# Side-chain swaps in a nanobody against a Subtercola dehydrogenase

The surface this nanobody covers on 3-hydroxyacyl-CoA dehydrogenase from Subtercola is mostly beta strand: a hydrophobic patch bordered by polar and charged residues, with a helix nearby. All structures and changes in binding described here are predicted, not measured.

Target sequence: MEPRVSEPHDTEPQGILESLTLSVLEVLAGVRDLDQMARWVSEDVYRHLMQRVVLSARARQVKGERFIRPTFTIGRTVHSEPAPGIIEGVVIVHGKARTRAVALRLERLESRWRASAINVL

Starting nanobody: QLQLVESGGGLVQAGGSLRLSCTASGSTGNMGWFRQGPGKEREFVAYIFSSSGNTYYADSVKGRFTISRDNAKNTLYLQMNSLKSEDTAVYYCAAARIDGGSDVAVWGKGTRVTVSS

A model of the two together, with the target as the first chain:
Amino acid sequence: MEPRVSEPHDTEPQGILESLTLSVLEVLAGVRDLDQMARWVSEDVYRHLMQRVVLSARARQVKGERFIRPTFTIGRTVHSEPAPGIIEGVVIVHGKARTRAVALRLERLESRWRASAINVL
Amino acid sequence: QLQLVESGGGLVQAGGSLRLSCTASGSTGNMGWFRQGPGKEREFVAYIFSSSGNTYYADSVKGRFTISRDNAKNTLYLQMNSLKSEDTAVYYCAAARIDGGSDVAVWGKGTRVTVSS
């Protein structure tokens, strides 16, 4: 039996960055509900993700693609704290077709981190 | 609409250097370089955060490539030193839109780099 270590505010930056990255990619792939992200992203990020979810679903329809659960492998995560309560990070993600970079900016919100920017490249 | 135009590609001998430029038609957020080699998938090369200036690199180029940005000129650079044949690729500039959180990257058309032995 291993003790639980963390509350959300105690999670190390790398873990938060990687978890948000996978969640965002799953949302864009249609296998995770965007509503699950509401507490972890800013209103602007949420709105932009919603737009991307609609566009991604439409692209799958136009191509006649079936629902496919994606496979992603986290490669490398780098991060820094450029200012108190601000984390910037880049998460490298290996998919079947290509390697992507997801850039995130996290801001401290009371007892947790919230993404104020997410760039899926 | 925001446009990105890459330049500086060409033919270079192994061990040589090239400097790529990417000029944006207007203000951008974070920017990066990606590349796609013959018969390979597109891959991350380097990224720079606009607010902090922090930089990140793929392991395959770390120590040899340097990303930098001149915000006054809306221009992103990639200094490539100690080039290897494995660096042969079309290099793409990408930028996030400045309108809050980013939902769409803007891509350039790419510039070809060929490294010969």

Numbering is sequential along each chain and follows no antibody scheme. At the start, binder F34, F44, Y47, F49 and Y56 together cover target V78, V90, I92, A101, A103 and L121. Binder S52 and N54 hydrogen-bond to target E88, binder N30 does the same with target N119, and binder D59 forms a salt bridge with target R76. The backbone of binder G101 and D103 reaches the target helix at H48 and R52.

Each variant is built on the current lead, the best design so far, and compared with it.

## 1. Y47H and S52R

Annotation for Y47H with S52R: predicted to be strongly affinity-reducing. In the starting binder, Y47 lies against target V90, A103 and L121, and S52 hydrogen-bonds to target E88. Histidine offers less hydrophobic surface, and arginine may be too long for the serine's place despite its complementary charge. The variant has no reliable pose to test either idea, and the starting design stays.

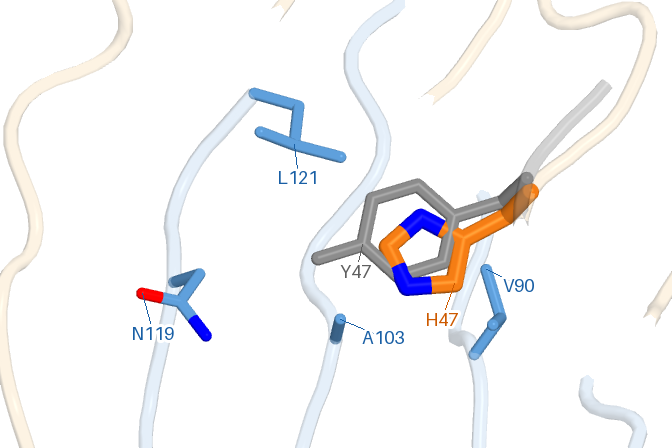
Binder Y47H, with the old side chain in gray, the new one in orange, and target V90, A103, N119 and L121 in blue. The close-ups each come from a single predicted structure, whose polar contacts are dashed; the description keeps to bonds found in a majority of the models.

## 2. N30Y and G100A

N30Y with G100A probably impairs binding, according to the prediction. Binder N30 hydrogen-bonds to target N119, while binder G100 has no stable partner. A bulky tyrosine may be unable to reproduce that short polar link, but the variant cannot be placed with confidence. Neither swap is kept.

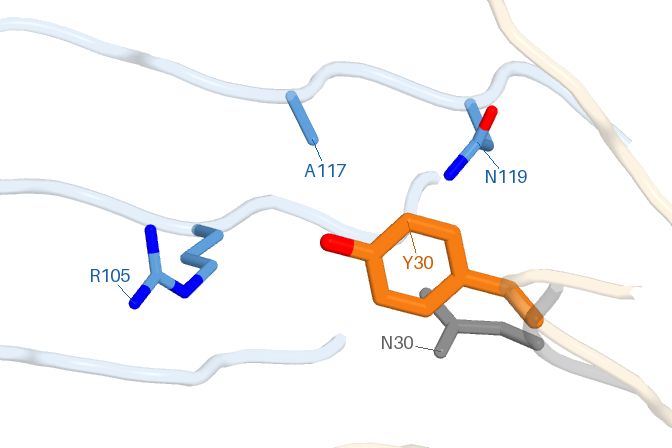
Binder N30Y beside target R105, A117 and N119.

## 3. A96H and I98G

With A96H and I98G on the binder, predicted affinity increases relative to the current lead. Binder H96 rests against target N119, as the alanine did, and position 98 makes no steady contact before or after. Histidine may fill the space better, or glycine may relax the loop. The contacts do not explain the gain: binder D103 even loses its backbone bond to target R52, and binder K62 approaches the like-charged target R76. Both swaps carry forward.

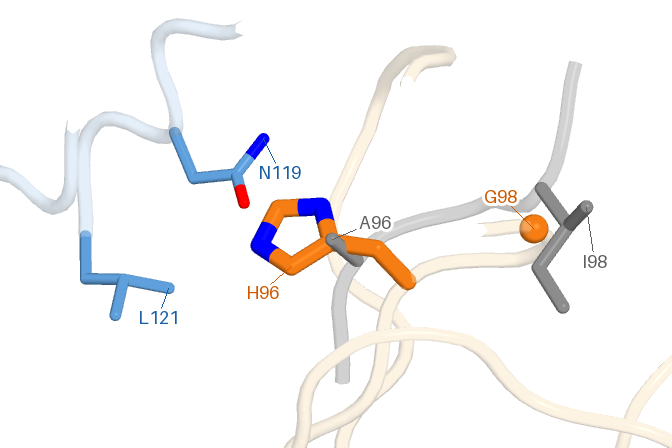
Binder A96H and I98G with target N119 and L121.

## 4. F49N and D103Y

In this model, F49N and D103Y appear to leave the binder much worse at binding the target. Binder F49 covers target E88, G89, V90 and A103, whereas binder D103 only grazes target H48. A small amide is plausibly a poor substitute for a ring on this largely nonpolar patch, although no dependable pose emerges to show it. The lead is unchanged.

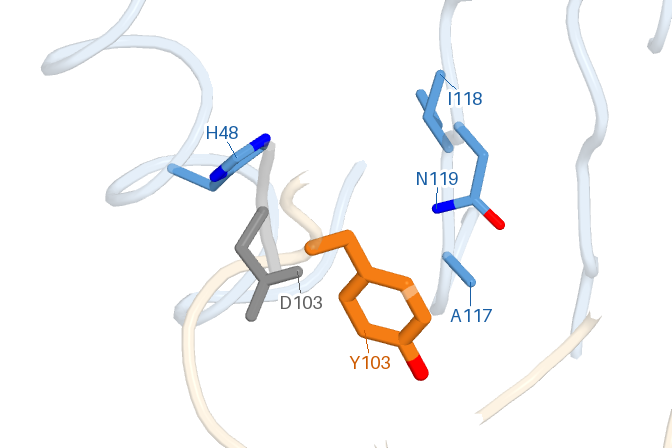
Binder D103Y, laid onto the earlier design's pose, with target H48, A117, I118 and N119.

## 5. H96G and R97Y

The short version for H96G with R97Y: worse binding is expected. Binder H96 sits against target N119, but glycine merely brushes N119 and L121. Binder position 97 has no lasting contact either way, and F49 loses touch with target V90. This fits a useful packing role for the histidine without isolating it, and the pair is dropped.

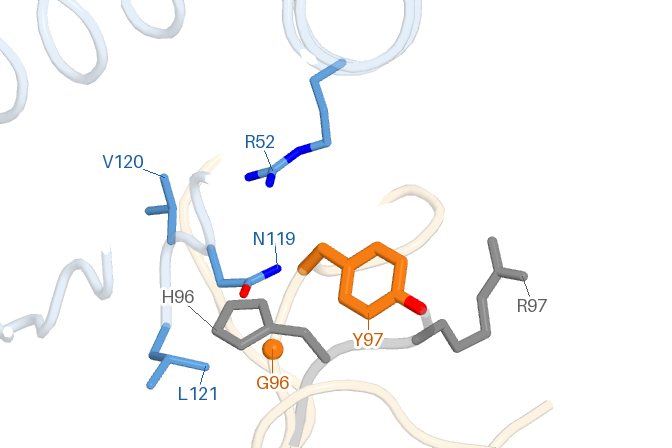
Binder H96G and R97Y with target R52, N119, V120 and L121, the old binder laid onto the new pose.

## 6. G100S and S102L

Annotation for G100S with S102L: strongly affinity-enhancing in the prediction. Binder L102 keeps the serine's backbone hydrogen bond to target H48 and adds packing against target L49 and I118, bridging helix and strand. Binder position 100 remains peripheral.

Binder G101 also gains a backbone-to-backbone bond with target I118. Further off, binder S51 trades target E88 for R105, binder Y56 gains a bond to E88, and binder F49 leaves target G89. Leucine's hydrophobic fit is a likely contributor, but the swaps arrive together, and both join the current lead.

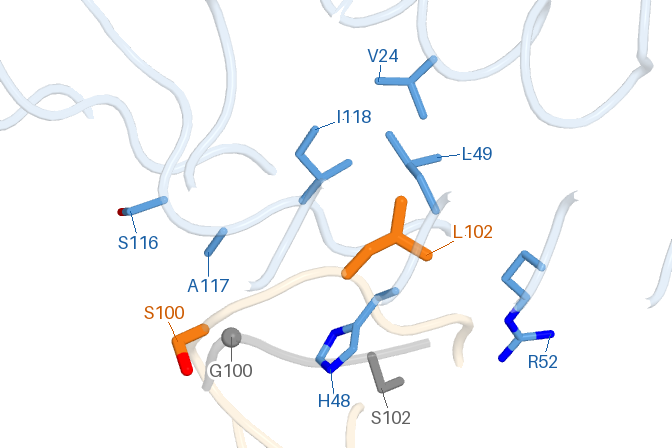
Binder S102L and G100S with target H48, L49, S116 and I118, the old binder laid onto the new pose.

## 7. N54R and D103M

N54R with D103M probably impairs binding severely, as modelled. Binder N54 hydrogen-bonds to target E88, and binder D103 now pairs its backbone with target I118 and V120. Methionine could make the same backbone bonds in principle, but either longer side chain might disturb the local fit. The variant's placement is uncertain, and it is set aside.

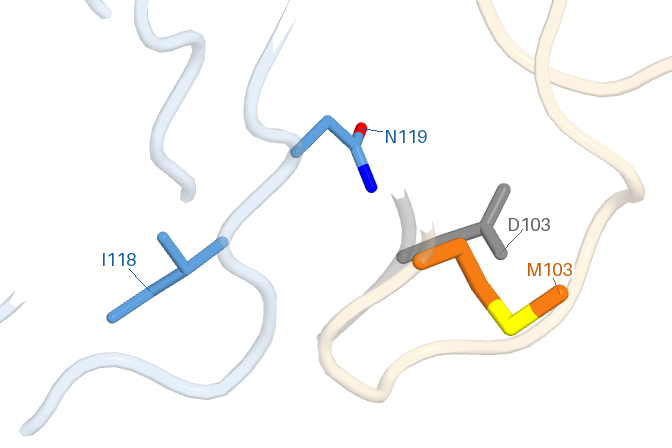
Binder D103M beside target I118 and N119.

## 8. S51G and S52G

With S51G and S52G on the binder, computed affinity falls far below that of the current lead. Binder S51 bonds to target R105 and binder S52 to target E88; neither glycine holds a contact. Binder Y56 loses its bond to E88 too. Removing the hydroxyls, and perhaps loosening the loop, seems costly at this charged edge. The serines stay.

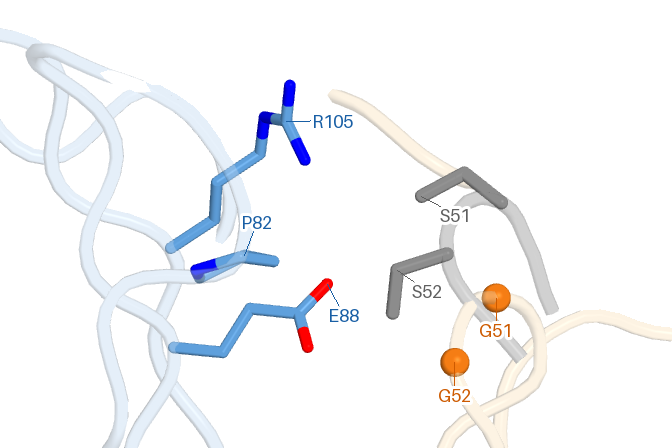
Binder S51G and S52G with target P82, E88 and R105.

## 9. N30T and G101K

In this model, N30T and G101K appear to make a far poorer binder. In the lead, N30 bonds to target N119, and G101 pairs its backbone with target S116 and I118. Lysine may crowd that close approach, and threonine may not reach N119. With no trustworthy pose, both remain guesses, and the lead stands.

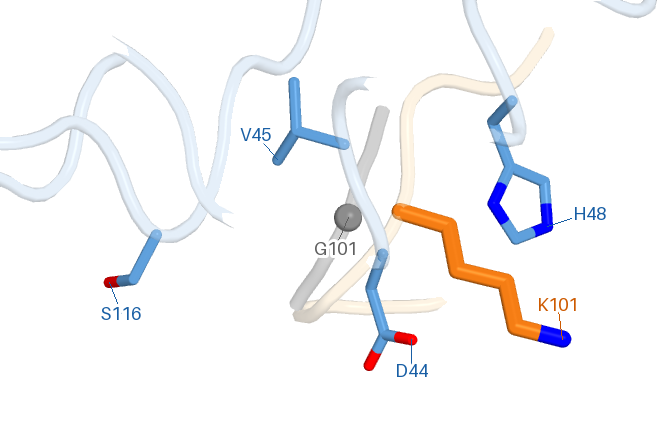
Binder G101K with target D44, V45, H48 and S116.

## 10. Y47V and Y56R

The short version for Y47V with Y56R: much worse predicted binding. Binder Y47 covers target V90, A103 and L121 and bonds to N119. Binder Y56 lies across target V78, H79, E88 and V90, bonding to S80 and E88. Losing both rings probably strips away considerable packing, though the new contacts cannot be assigned reliably. Neither swap is retained.

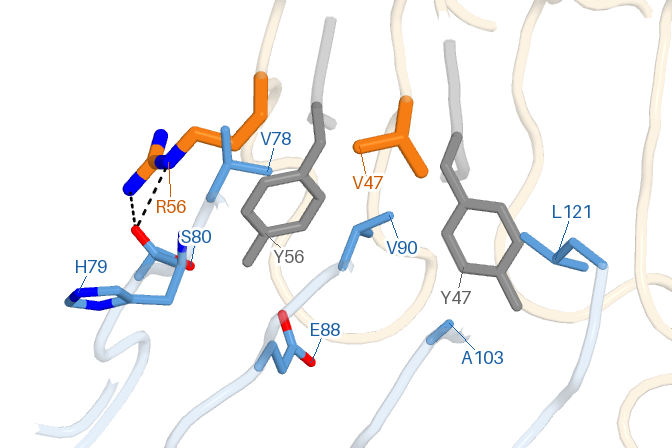
Binder Y56R and Y47V with target V78, S80, E88, V90, A103 and L121.

## 11. F49L and S100D

Annotation for F49L with S100D: computed to be sharply affinity-reducing. Binder F49 rests on target E88, V90 and A103, while binder S100 skims target D44, H48, S116 and A117. Leucine lacks the ring's flat face, and aspartate could be repelled by D44. No convincing pose separates these possibilities, and the variant is discarded.

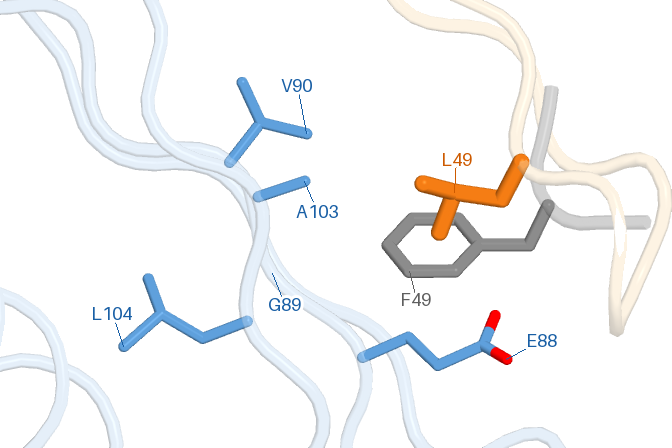
Binder F49L with target E88, G89, V90 and A103.

## 12. N30F and D103E

N30F with D103E is predicted to impair binding. Binder F30 exchanges a hydrogen bond to target N119 for packing on N119 and L121. Binder E103 loses the aspartate's backbone bonds to target I118 and V120 and only grazes R52 and V120. Binder G101 shifts its pairing from target S116 and I118 to V120, suggesting that the loop slips along the strand. The link from binder S51 to target R105 also goes. The lead stays.

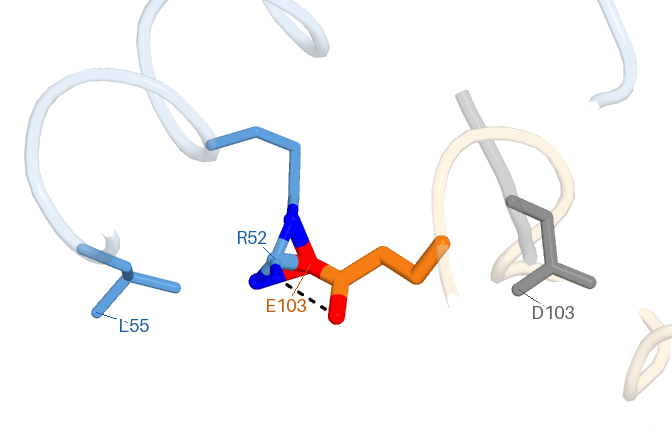
Binder D103E with target R52 and L55, the old binder laid onto the new pose.

## 13. Y47F and L102V

With Y47F and L102V on the binder, modelled affinity drops steeply relative to the current lead. Binder F47 keeps the tyrosine's packing but has no hydroxyl for target N119. Binder V102 touches target L49 and R52, giving up I118 and the backbone bond to H48. Binder D103 also loses its bond to target I118, binder E41 its bond to target T99, and binder W107 its contact with target L121. Two conservative swaps seem enough to loosen several anchors, and neither is kept.

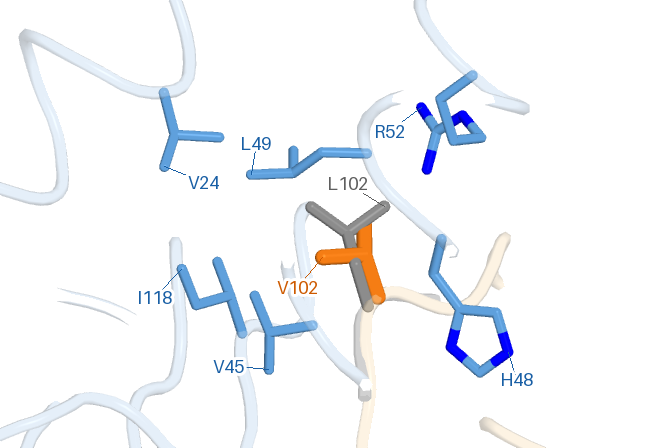
Binder L102V with target H48, L49, R52 and I118.

## 14. S100H and L102T

In this model, S100H and L102T appear to leave binding much weaker. Binder H100 loses even the serine's light contacts, and T102 leans on target H48 instead of bridging L49 and I118. Backbone bonds vanish from binder D103 to target I118 and V120, and from binder A105 to V120. Leucine may therefore help hold the loop against the strand. The lead is unchanged.

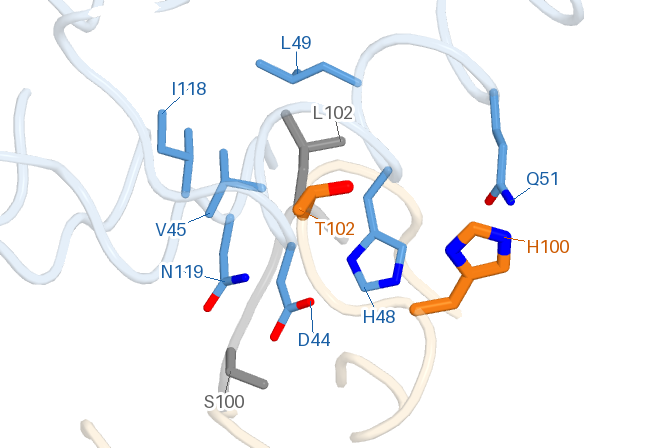
Binder L102T and S100H with target D44, H48, L49 and I118.

## 15. Y56K and V104I

The short version for Y56K with V104I: better binding is expected. Binder K56 retains the tyrosine's packing on target V78, H79 and V90 and its bond to S80, but not its contacts with E88. Lysine's hydrocarbon stem and polar tip evidently cover much of the same ground. Binder I104 keeps the valine's contact with target R52 and adds V120, plausibly through its extra carbon.

Binder F49, N54 and E41 gain contacts with target G89, P82 and the T99 backbone, respectively. Neither swap can be credited alone, and both enter the current lead.

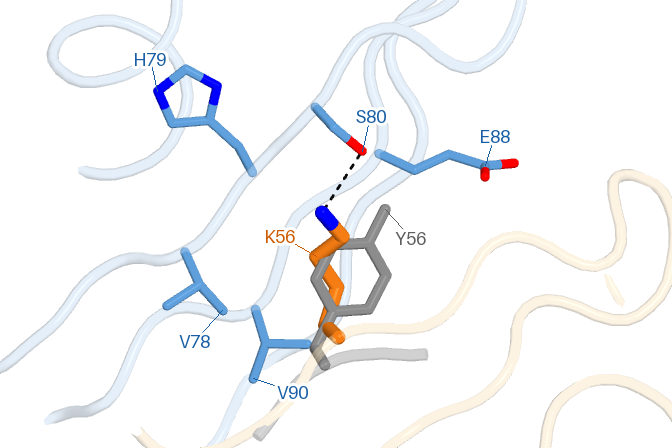
Binder Y56K with target V78, H79, S80, E88 and V90.

## 16. N54L and A94Y

Annotation for N54L with A94Y: predicted to reduce affinity greatly. Binder N54 bonds to target S80 and E88 and touches P82; a leucine side chain cannot supply those bonds. Binder A94 lies just within reach of target L121, where tyrosine may be too bulky. The variant yields no reliable pose and is not kept.

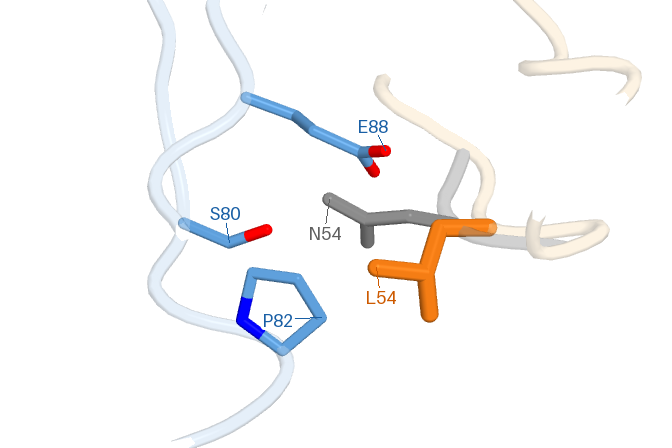
Binder N54L with target S80, P82 and E88.

## 17. Y47R and L102I

Y47R with L102I probably impairs binding heavily, by this prediction. Arginine would put a charge where binder Y47 covers hydrophobic target V90, A103 and L121. Isoleucine branches closer to the backbone than binder L102 and may fit target L49 and I118 less well. The new contacts are uncertain, and the lead stands.

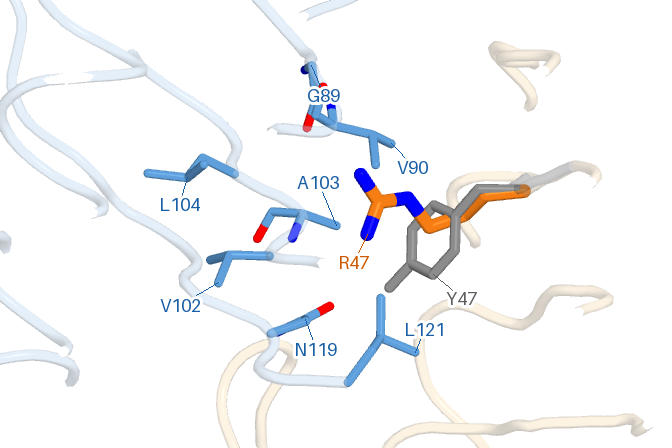
Binder Y47R, laid onto the earlier design's pose, with target V90, A103, N119 and L121.

## 18. K56H and D103I

With K56H and D103I on the binder, predicted affinity is far lower than the current lead's. Binder H56 keeps the lysine's packing, adds target E88, and bonds to the E88 backbone instead of S80. Binder I103 gains packing on target H48, L49, I118 and V120 but loses the backbone bond to I118. Binder E41 loses its bond to the target T99 backbone. The lost bonds may outweigh the added packing, though the contacts hardly explain so large a drop. Both swaps are dropped.

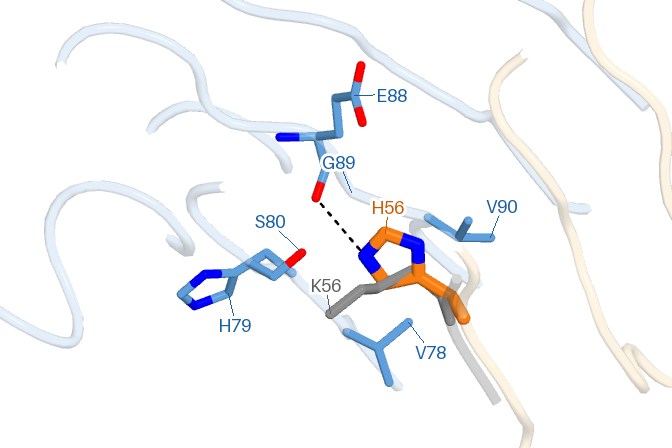
Binder K56H with target V78, H79, S80, E88 and V90.

## 19. G98D and G101A

In this model, G98D and G101A appear to leave the binder much worse at holding the target. Binder D98 loses the glycine's faint contact with target N119. The new binder alanine meets target D44 and V45 and keeps the backbone bond to I118, but not to S116. Among other shifts, binder L102 loses its bond to target H48. Even a methyl group may displace this loop, although lost flexibility at position 98 could also matter. Neither swap carries forward.

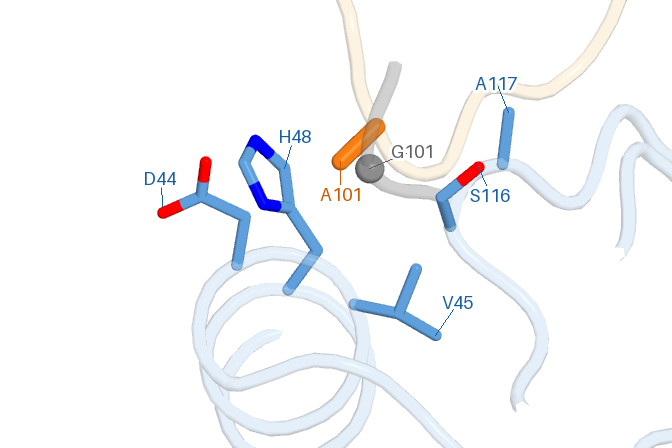
Binder G101A with target D44, V45, H48 and S116.

## The resulting design and what the target wants

The best design is variant 15, carrying A96H, I98G, G100S, S102L, Y56K and V104I. It is predicted to bind far better than the start, and its interface is modelled with confidence.

Final sequence: QLQLVESGGGLVQAGGSLRLSCTASGSTGNMGWFRQGPGKEREFVAYIFSSSGNTKYADSVKGRFTISRDNAKNTLYLQMNSLKSEDTAVYYCAAHRGDSGLDIAVWGKGTRVTVSS

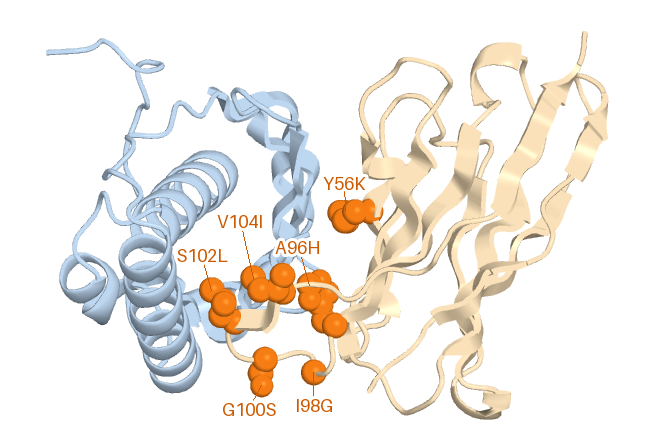
The whole final complex, with the target in pale blue, the binder in pale orange, and side chains that differ from the start as orange spheres.

Because every variant changes two residues, preferences at single positions are inferences. On the target's hydrophobic strands, the predictions favor aromatic cover from binder F34, F44, Y47, F49 and W107, with the Y47 hydroxyl reaching target N119. Around target S80, E88 and R105, they favor small hydrogen-bonding side chains at binder 51, 52 and 54. Binder 56 accommodates lysine or tyrosine, each combining packing with a bond to S80, while binder N30 and H96 suit target N119.

Along target S116 to V120, the predictions favor a binder loop that pairs backbone to backbone through G101, D103 and A105. Within it, leucine at 102 bridges target L49 and I118, and isoleucine at 104 meets target R52 and V120.

The changes to avoid, on these predictions, are replacing the binder's rings at 47 and 49, stripping polar groups from 51, 52 and 54, adding a side chain at 101, putting a beta-branched residue at 102, and enlarging 103.